# Reshaping a nanobody interface on a TusA-family protein

The target was a sulfurtransferase TusA family protein from Gilvimarinus, and the sequence used may be only one domain of it. TusA proteins are small sulfur carriers that help deliver sulfur for the modification of transfer RNA.

Target sequence: MTKIDPSSSLPSATLVDARQLRCPMPLLRAKQAMRPLAVGDQIEVRATDAGSVRDFHAYVQLAGHQMIEFIDMGDEYVYLIEKGGAV

The binding site was mostly helical. Leu27, Leu28, Lys31, Gln32 and Arg35 lined one stretch, and Asp55, Ala58, Tyr59 and Leu62 a second. Cys23 and Pro24, in a loop, sat at one edge, close to Met25. The surface was therefore mixed: greasy around the leucines, Pro24 and Tyr59, but positively charged at Lys31 and Arg35.

The binder was a nanobody, a single antibody domain that grips its target with three loops, CDR1 to CDR3. Its residues are numbered sequentially along the chain, not by an antibody scheme.

Starting nanobody: QVQLVESGGGLVQAGGSLRLSCAASERSSSIFQMGWFRQAPGKEREFVAAIILDLPYTDYADSVKGRFTISRDNNKNTISLQMNSLKPEDTAVYYCAASLEDDYSTSVSFFDHWGQGTQVTVSS

Modelled complex:
Amino acid sequence: MTKIDPSSSLPSATLVDARQLRCPMPLLRAKQAMRPLAVGDQIEVRATDAGSVRDFHAYVQLAGHQMIEFIDMGDEYVYLIEKGGAV
Amino acid sequence: QVQLVESGGGLVQAGGSLRLSCAASERSSSIFQMGWFRQAPGKEREFVAAIILDLPYTDYADSVKGRFTISRDNNKNTISLQMNSLKPEDTAVYYCAASLEDDYSTSVSFFDHWGQGTQVTVSS
Repeated sequence: MTKIDPSSSLPSATLVDARQLRCPMPLLRAKQAMRPLAVGDQIEVRATDAGSVRDFHAYVQLAGHQMIEFIDMGDEYVYLIEKGGAV
Repeated sequence: QVQLVESGGGLVQAGGSLRLSCAASERSSSIFQMGWFRQAPGKEREFVAAIILDLPYTDYADSVKGRFTISRDNNKNTISLQMNSLKPEDTAVYYCAASLEDDYSTSVSFFDHWGQGTQVTVSS
């Protein structure tokens, strides 16, 4: 399990700041960030809406991506997601 | 040019069910959001339901929550609206709408592509 430091970005992951946004905006920003990426590239999403937890787990399954890491920091959620191939 | 074709409208008794469908033309692969609106005579067009294609997100007007379900067909660019427990106040022309904007809204002005509409009449 790769350690995620909430005070810094993971190397090589595209940062997606979705803090203070309500559903569906965190998902929309993640989808937008994924569009230009190649298969295997990663995004790091930071969100504060508690509903985002269910939403992002569903999103990675729907889109064929992989949840590499999920961290619940109490007042913030961090998702490290790897872009999958189109299925 | 996106073209939207609704089907499934008709006359139904109160308490009954009806399923609407909307197909977008094969010439548009960049639709991000589709939805249903309705307009009763003398009233403004109002939001009913929306779905963001390729995201697990749907939304509903308060007046239809629990009775209507928007869904996406596995074959892309087709959405359906299952309408259960229909009431006379659901009587309206129902419009399918689409937006290519990479954003989310339930406002009529957000949607630039509209179908011709299909009449739904609920008799008491």

CDR2 supplied most of the starting interface, from Ile52 to Tyr57. CDR3 added Asp102 and Tyr104, and CDR1 added Phe32. Every structure and every effect on binding described here was computed by a structure prediction model; none was measured in a laboratory. Each variant was compared with the parent sequence, meaning the best design so far, which was replaced only when a variant was predicted to do better.

## D102S

This variant replaced Asp102, in the nanobody's CDR3, with serine. It was predicted to bind more weakly than the parent sequence, which stayed in place. Asp102 had formed a salt bridge with the target's Arg35 and had contacted Gln32, including through a hydrogen bond from its own backbone. With serine, the model no longer settled on a reliable placement, so no new contacts can be described. A likely reason is that serine is small and uncharged, and so could not replace the attraction to Arg35.

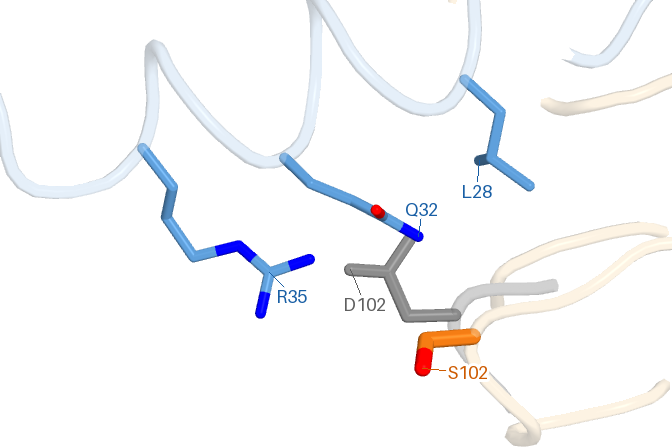
D102S laid onto the earlier design's pose, with the old side chain in gray, the new one in orange and target residues Leu28, Gln32 and Arg35 in blue. Dashes in these pictures mark polar contacts in a single prediction; only those that persist from model to model count as bonds in the text.

## P56V

Here the swap was in CDR2, where Pro56 became valine. Predicted binding was weaker, and the parent sequence was kept. Pro56 had rested against the target's Leu27, Ala58 and Tyr59, a largely nonpolar patch. Valine is nonpolar too, yet the model could not place the variant dependably. Loss of greasy character therefore cannot be the explanation, and the contacts offer no other.

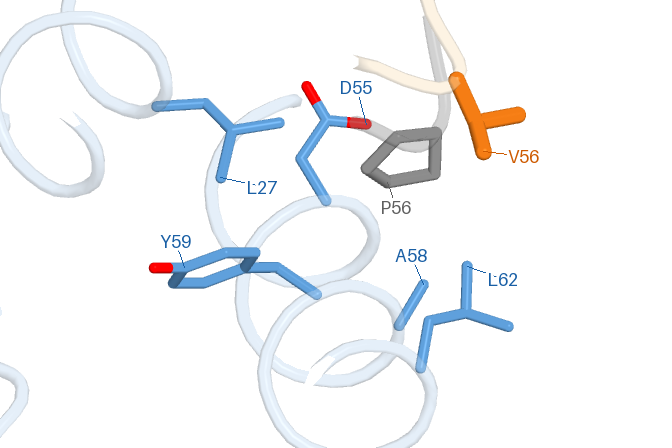
P56V beside target residues Leu27, Asp55, Ala58, Tyr59 and Leu62.

## L55V

One position earlier in CDR2, Leu55 was exchanged for valine. The variant was predicted to bind more weakly, so the swap was not carried forward. Leu55 had lain against Leu27, Lys31 and Tyr59 of the target, touching both helical stretches at once. Valine keeps the nonpolar character but is smaller, and it probably filled this spot less well. The pose was again too uncertain to show which contacts survived.

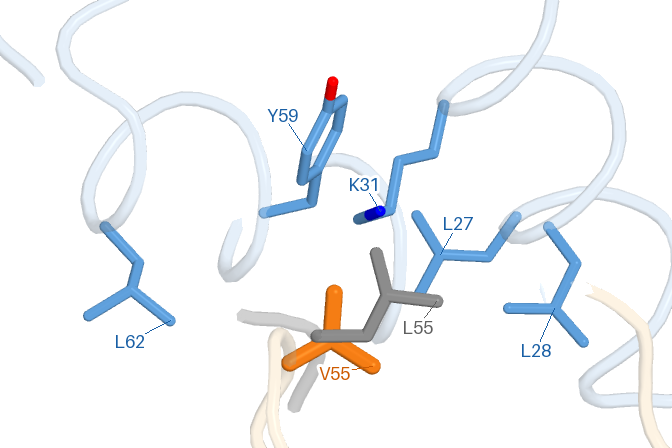
L55V beside target residues Leu27, Leu28, Lys31, Tyr59 and Leu62.

## D54L

This swap turned Asp54, also in CDR2, into leucine. Predicted binding was weaker than for the parent sequence, which remained the reference. Asp54 had sat against Lys31 of the target, a negative side chain beside a positive one. Leucine has no charge to offer that lysine, which may account for the loss. No trustworthy arrangement emerged for the leucine version.

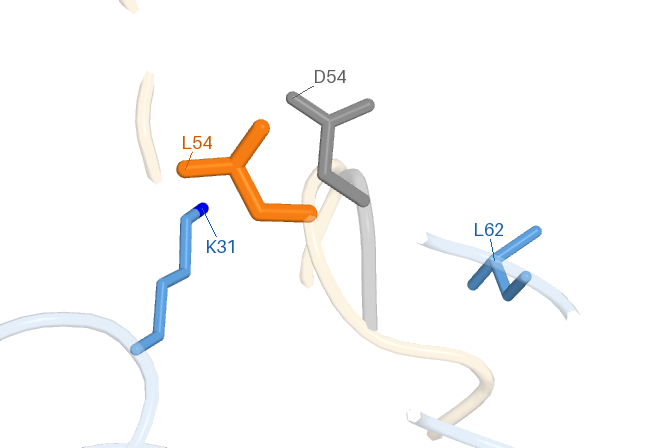
D54L laid onto the earlier design's pose, beside target residues Lys31 and Leu62.

## D54S

The same aspartate was next replaced by serine, which is polar but uncharged. This variant, too, was predicted to bind more weakly, and the parent sequence was unchanged. The contact at stake was again the one with the target's Lys31, and once more the model gave no dependable pose. Since serine is polar, polarity alone was apparently not enough here. The result fits the idea that the negative charge mattered.

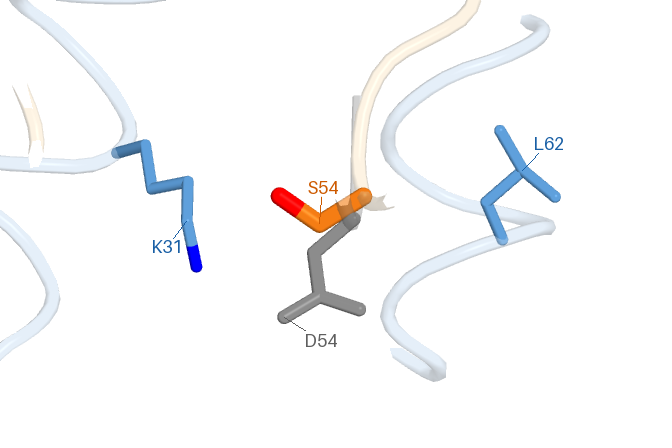
D54S beside target residues Lys31 and Leu62.

## F32V

Attention moved to CDR1, where Phe32 was swapped for valine. Predicted binding was stronger, and the valine was carried forward in a new parent sequence. Phe32 had lain against the target's Arg35. Val32 gave up that contact and made only a marginal one with Leu28. Elsewhere, the nanobody's Ile52 gained contact with Leu28, while Asp102 lost its backbone hydrogen bond to Gln32. One inference is that the smaller side chain let the neighboring loops settle differently, with the gain coming from them and not from valine's own slight contact.

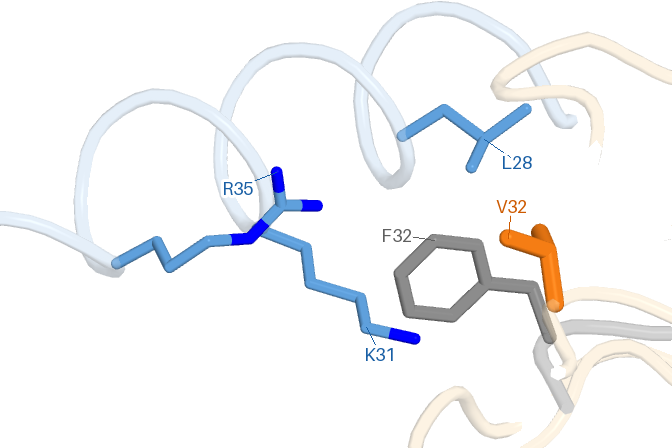
F32V beside target residues Leu28, Lys31 and Arg35.

## Y104I

In CDR3, this variant put isoleucine in place of Tyr104. It was predicted to bind much more weakly than the new parent sequence, which was retained. Tyr104 had been in contact with Pro24, in the target's loop. Isoleucine is nonpolar and fairly bulky, but it is not aromatic, and the model found no reliable pose with it. The flat aromatic ring was probably what suited the proline.

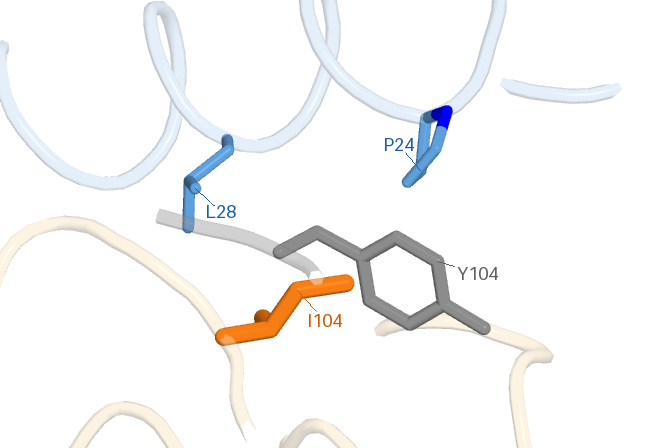
Y104I beside target residues Pro24 and Leu28.

## P56R

Pro56 in CDR2 was then changed to arginine. Predicted binding was much weaker, and the proline stayed. In the current parent, Pro56 touched the target's Leu27, Ala58, Tyr59 and Leu62. Arginine would bring a long, positively charged side chain to that mostly nonpolar patch, a poor match that may explain the size of the drop. Where the arginine would actually go remained unclear, because the predicted complex was not dependable.

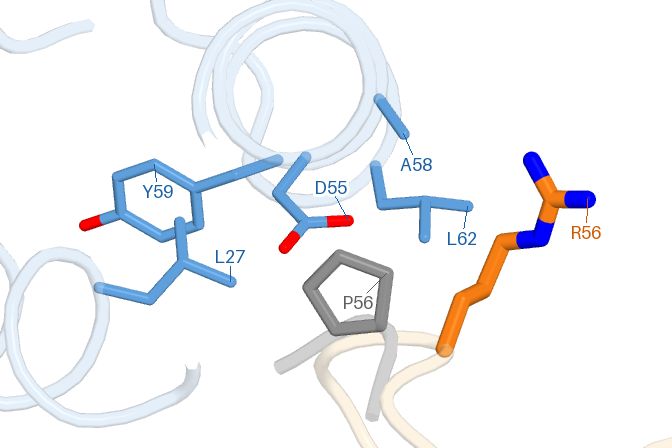
P56R beside target residues Leu27, Asp55, Ala58, Tyr59 and Leu62.

## D54Y

This variant placed tyrosine at position 54 of CDR2, in place of aspartate. It was predicted to bind much more weakly, and Asp54 was kept. In this parent the aspartate formed a salt bridge with Lys31 of the target. Tyrosine is large and aromatic but carries no negative charge, so that pairing could not be maintained. Like leucine and serine before it, tyrosine left the model without a firm placement.

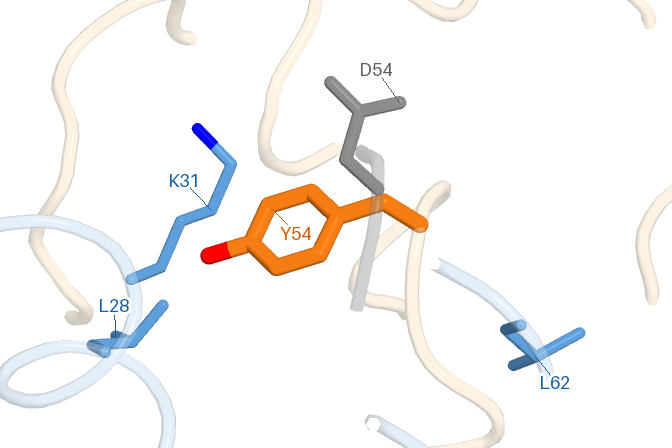
D54Y beside target residues Leu28, Lys31 and Leu62.

## I52L and L53A

Two neighboring CDR2 residues changed together: Ile52 became leucine and Leu53 became alanine. Predicted binding was essentially unchanged, and the parent sequence was kept. Leu52 held the same target contacts as Ile52, with Pro24 and Leu28. Leu53 had contributed a hydrogen bond from its backbone to Lys31, and Ala53 showed no lasting contact with the target. Either that bond was worth little, or the leucine at position 52 made up for its loss; the pair cannot separate the two.

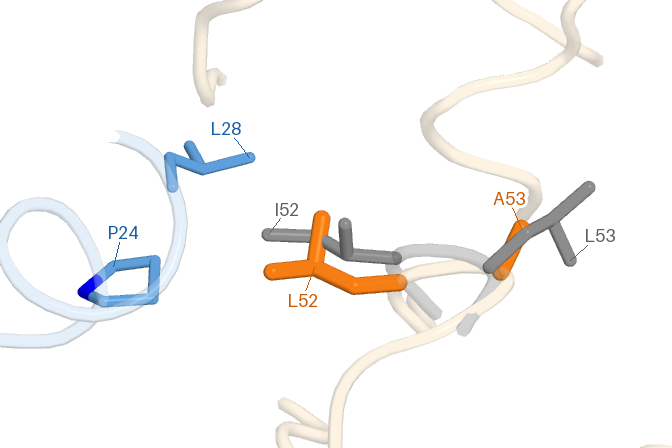
I52L and L53A beside target residues Pro24 and Leu28.

## D102Y

Position 102 in CDR3 was revisited, this time with tyrosine replacing aspartate. The variant was predicted to bind much more tightly, and it became the new parent sequence. Asp102 had contacted Gln32 and formed a salt bridge with Arg35. Tyr102 gave up the salt bridge, kept its contact with Gln32 and added one with Lys31. The larger aromatic side chain probably covered more of the helix than aspartate had, which would more than repay the lost charge pair. Serine, tried here earlier, offered neither charge nor size.

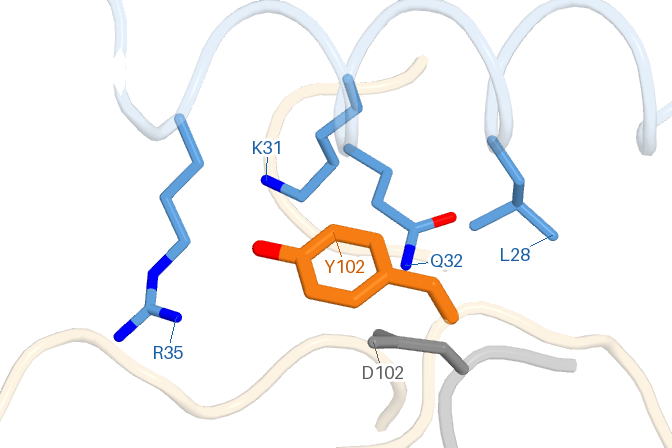
D102Y beside target residues Leu28, Lys31, Gln32 and Arg35.

## Y104S

Tyr104 of CDR3 was next reduced to serine. Predicted binding was much weaker, so the tyrosine remained. Its contact was still with the target's Pro24. Serine is small and has no ring, and it probably left that proline largely uncovered. The model did not arrive at a reliable pose, much as it had not with isoleucine.

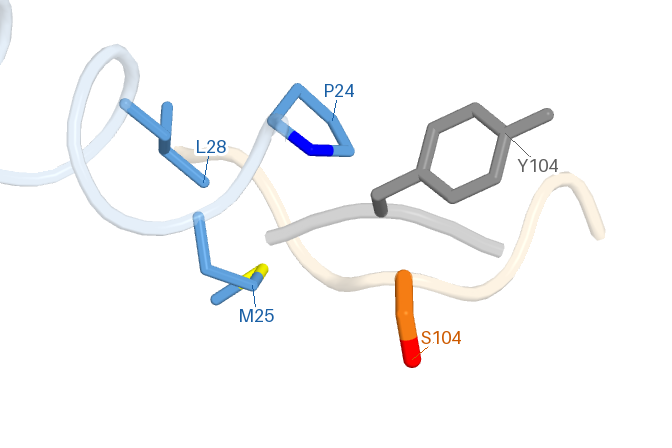
Y104S beside target residues Pro24, Met25 and Leu28.

## V32M and I52L

This variant combined a CDR1 swap, Val32 to methionine, with a CDR2 swap, Ile52 to leucine. Together they were predicted to bind more weakly, and neither was carried forward. Met32 made only fleeting contacts with the target's Leu28, Lys31 and Arg35, little more than valine had managed. Leu52 kept Pro24 but lost Leu28, and the nanobody's Tyr102 lost its contact with Lys31. The larger methionine may have disturbed its neighbors, although the pairing does not prove which swap was responsible.

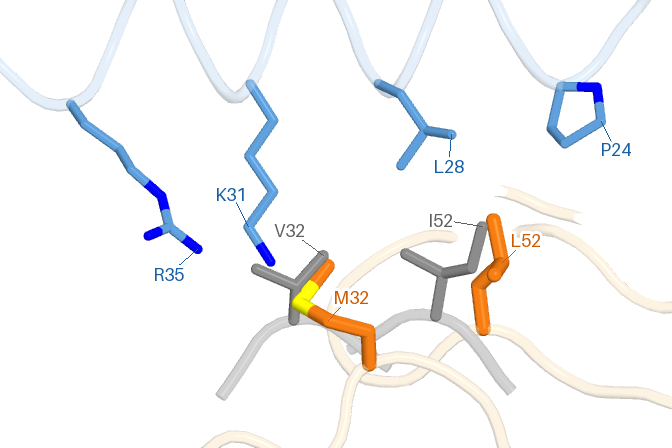
V32M and I52L beside target residues Pro24, Leu28, Lys31 and Arg35.

## I52L and Y57F

Two CDR2 swaps were made at once: Ile52 to leucine, and Tyr57 to phenylalanine. The pair was predicted to bind much more tightly than the parent sequence, and both were carried forward. The listed contacts hardly changed. Leu52 still met Pro24 and Leu28, and Phe57 touched Cys23 and Pro24 just as Tyr57 had. Phenylalanine keeps the aromatic ring but drops the polar hydroxyl, which may suit this edge of the site. Even so, the contacts do not explain so large a gain, and the credit cannot be divided between the two swaps.

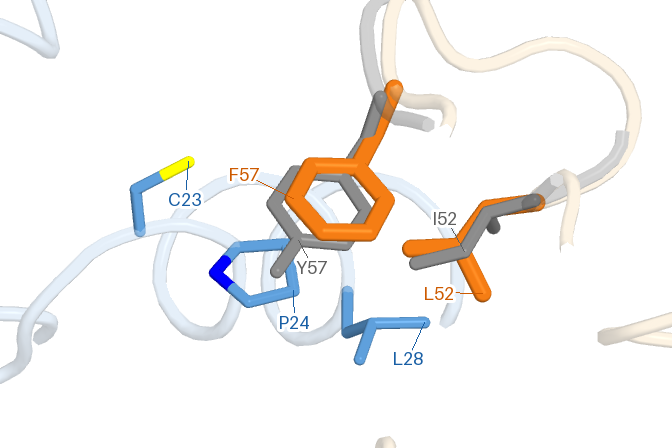
I52L and Y57F beside target residues Cys23, Pro24 and Leu28.

## D103E and Y104R

In CDR3, Asp103 became glutamate and Tyr104 became arginine. The double variant was predicted to bind much more weakly, and the parent sequence was kept. Asp103 had made only slight contact with the target's Met25 and Leu28, whereas Tyr104 had held its place against Pro24. Neither new residue could be positioned with confidence. Replacing an aromatic ring with a charged chain beside a proline is the likelier source of trouble, but the two effects were not separated.

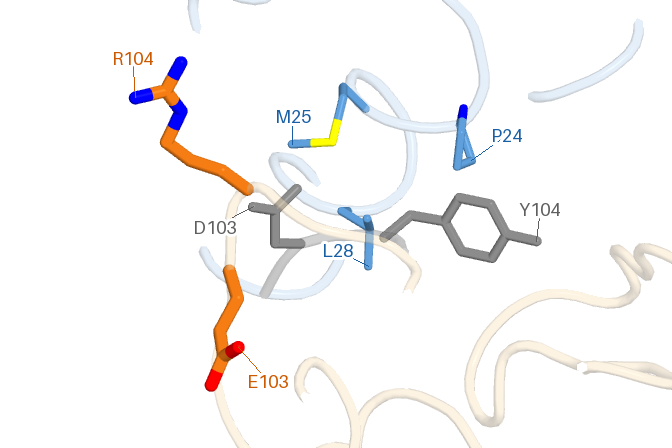
D103E and Y104R laid onto the earlier design's pose, beside target residues Pro24, Met25 and Leu28.

## P56L and Y104R

The same arginine at position 104 was paired with a CDR2 swap, Pro56 to leucine. Predicted binding was again much weaker, and neither change was kept. Pro56 had been resting on Leu27, Ala58 and Tyr59 of the target, and Tyr104 on Pro24. The model gave no dependable pose, so the loss cannot be assigned to one swap. It does fit the earlier results, in which each replacement at either position had weakened the prediction.

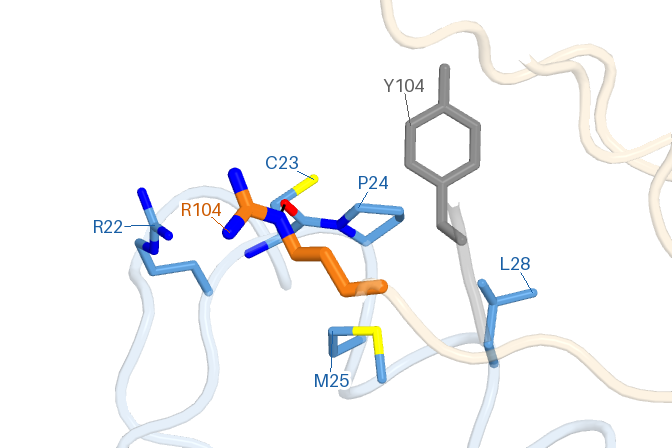
Y104R beside target residues Arg22, Cys23, Pro24, Met25 and Leu28.

## F57Y and Y102D

Here two positions returned to residues they had held before: Phe57 in CDR2 to tyrosine, and Tyr102 in CDR3 to aspartate. The variant was predicted to bind much more weakly, and the parent sequence stood. This time the contacts could be read. Tyr57 still touched Cys23 and Pro24. Asp102 regained its salt bridge with the target's Arg35 and a backbone hydrogen bond to Gln32, but the contact with Lys31 was gone. The polar contacts apparently did not make up for losing the larger aromatic side chain, though the change at position 57 may have contributed.

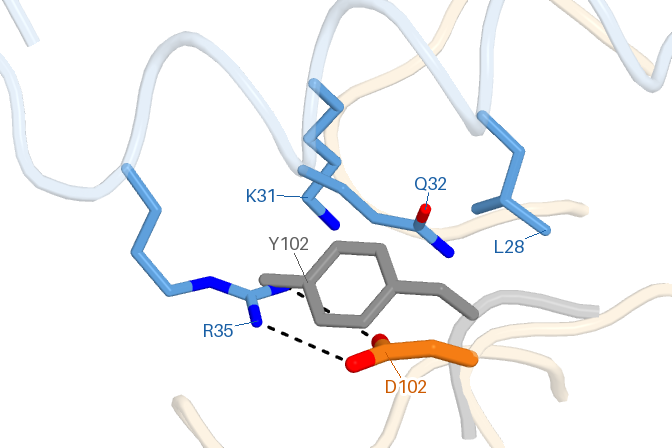
Y102D beside target residues Leu28, Lys31, Gln32 and Arg35.

## L55Y

Leu55 in CDR2 was replaced by the larger tyrosine. Predicted binding was much weaker, and leucine was retained. By this stage Leu55 was touching Leu27, Leu28, Lys31 and Tyr59 of the target. Tyrosine is bulkier and adds a polar hydroxyl, so it may simply have been too big for a spot that leucine filled well. No reliable pose was available to test that idea.

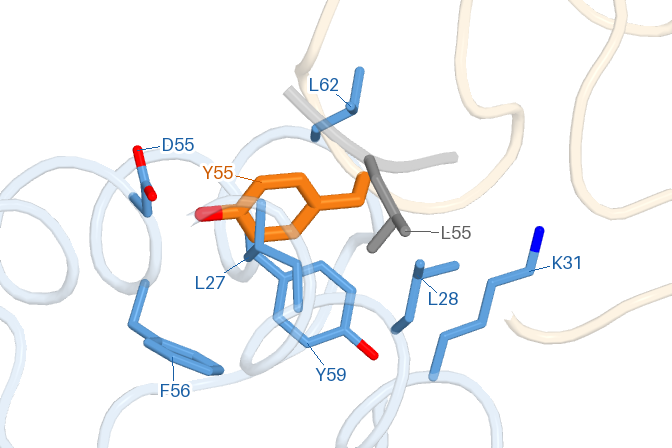
L55Y laid onto the earlier design's pose, beside target residues Leu27, Leu28, Lys31, Asp55, Phe56, Tyr59 and Leu62.

## F57L

This variant exchanged Phe57 of CDR2 for leucine. It was predicted to bind much more weakly, so the phenylalanine stayed. Phe57 had been in contact with Cys23 and Pro24 in the target's loop. Leucine is just as nonpolar in broad terms but has no aromatic ring, and the model could not place the variant with confidence. That points to the ring, and not greasiness alone, as the useful feature.

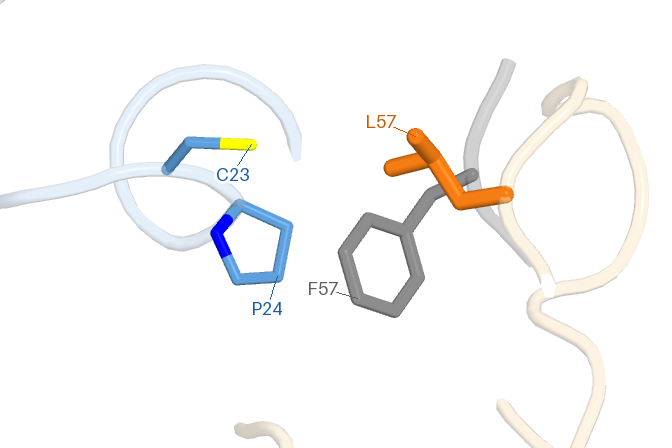
F57L beside target residues Cys23 and Pro24.

## The best design and what this target wants

The best design overall was the parent sequence left standing after F57L. It carried four swaps relative to the start: F32V, I52L, Y57F and D102Y. It was predicted, with a confident interface, to bind much more tightly than the starting nanobody.

Best nanobody: QVQLVESGGGLVQAGGSLRLSCAASERSSSIVQMGWFRQAPGKEREFVAAILLDLPFTDYADSVKGRFTISRDNNKNTISLQMNSLKPEDTAVYYCAASLEYDYSTSVSFFDHWGQGTQVTVSS

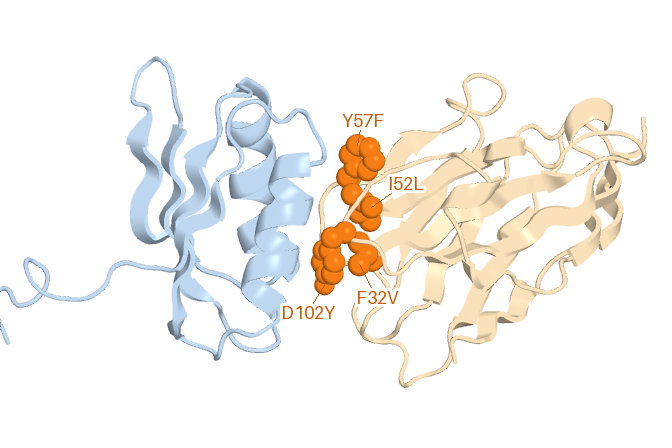
The whole final complex, with the target in pale blue, the binder in pale orange and the side chains that differ from the start as orange spheres.

The predictions favor a binder whose CDR2 carries the center of the interface. Position 55 calls for leucine, in contact with Leu27, Leu28, Lys31 and Tyr59: valine, which is smaller, and tyrosine, which is larger, both weakened predicted binding. Position 56 favors proline against Leu27, Ala58 and Tyr59. Valine and arginine each did worse there, and leucine did so alongside another swap, although the contacts do not show why proline is special. At position 54 the predictions favor a negative charge facing Lys31, since leucine, serine and tyrosine all fell short.

Around the target's Pro24, aromatic side chains are favored. Tyrosine at 104 outperformed isoleucine and serine, and arginine failed there in two combinations. Phenylalanine at 57 was much better than leucine. Its advantage over tyrosine is less certain, because those two were compared only alongside other changes. Leucine at 52 also reaches Pro24 and Leu28, but its own contribution was never isolated.

On the Lys31 and Gln32 side, the predictions favor a large aromatic residue at 102. Tyrosine did better than aspartate, despite aspartate's salt bridge with Arg35, and serine did worse than aspartate. At position 32, small valine was preferred to phenylalanine, while methionine was tried only with a second swap. The side chain at 53 seems less critical, since its listed contact came from the backbone, but alanine there was also tested only in a pair.

What to avoid, on these predictions, is uncharged side chains opposite Lys31 at position 54, arginine against the nonpolar patch at 56, and the loss of aromatic rings beside Pro24.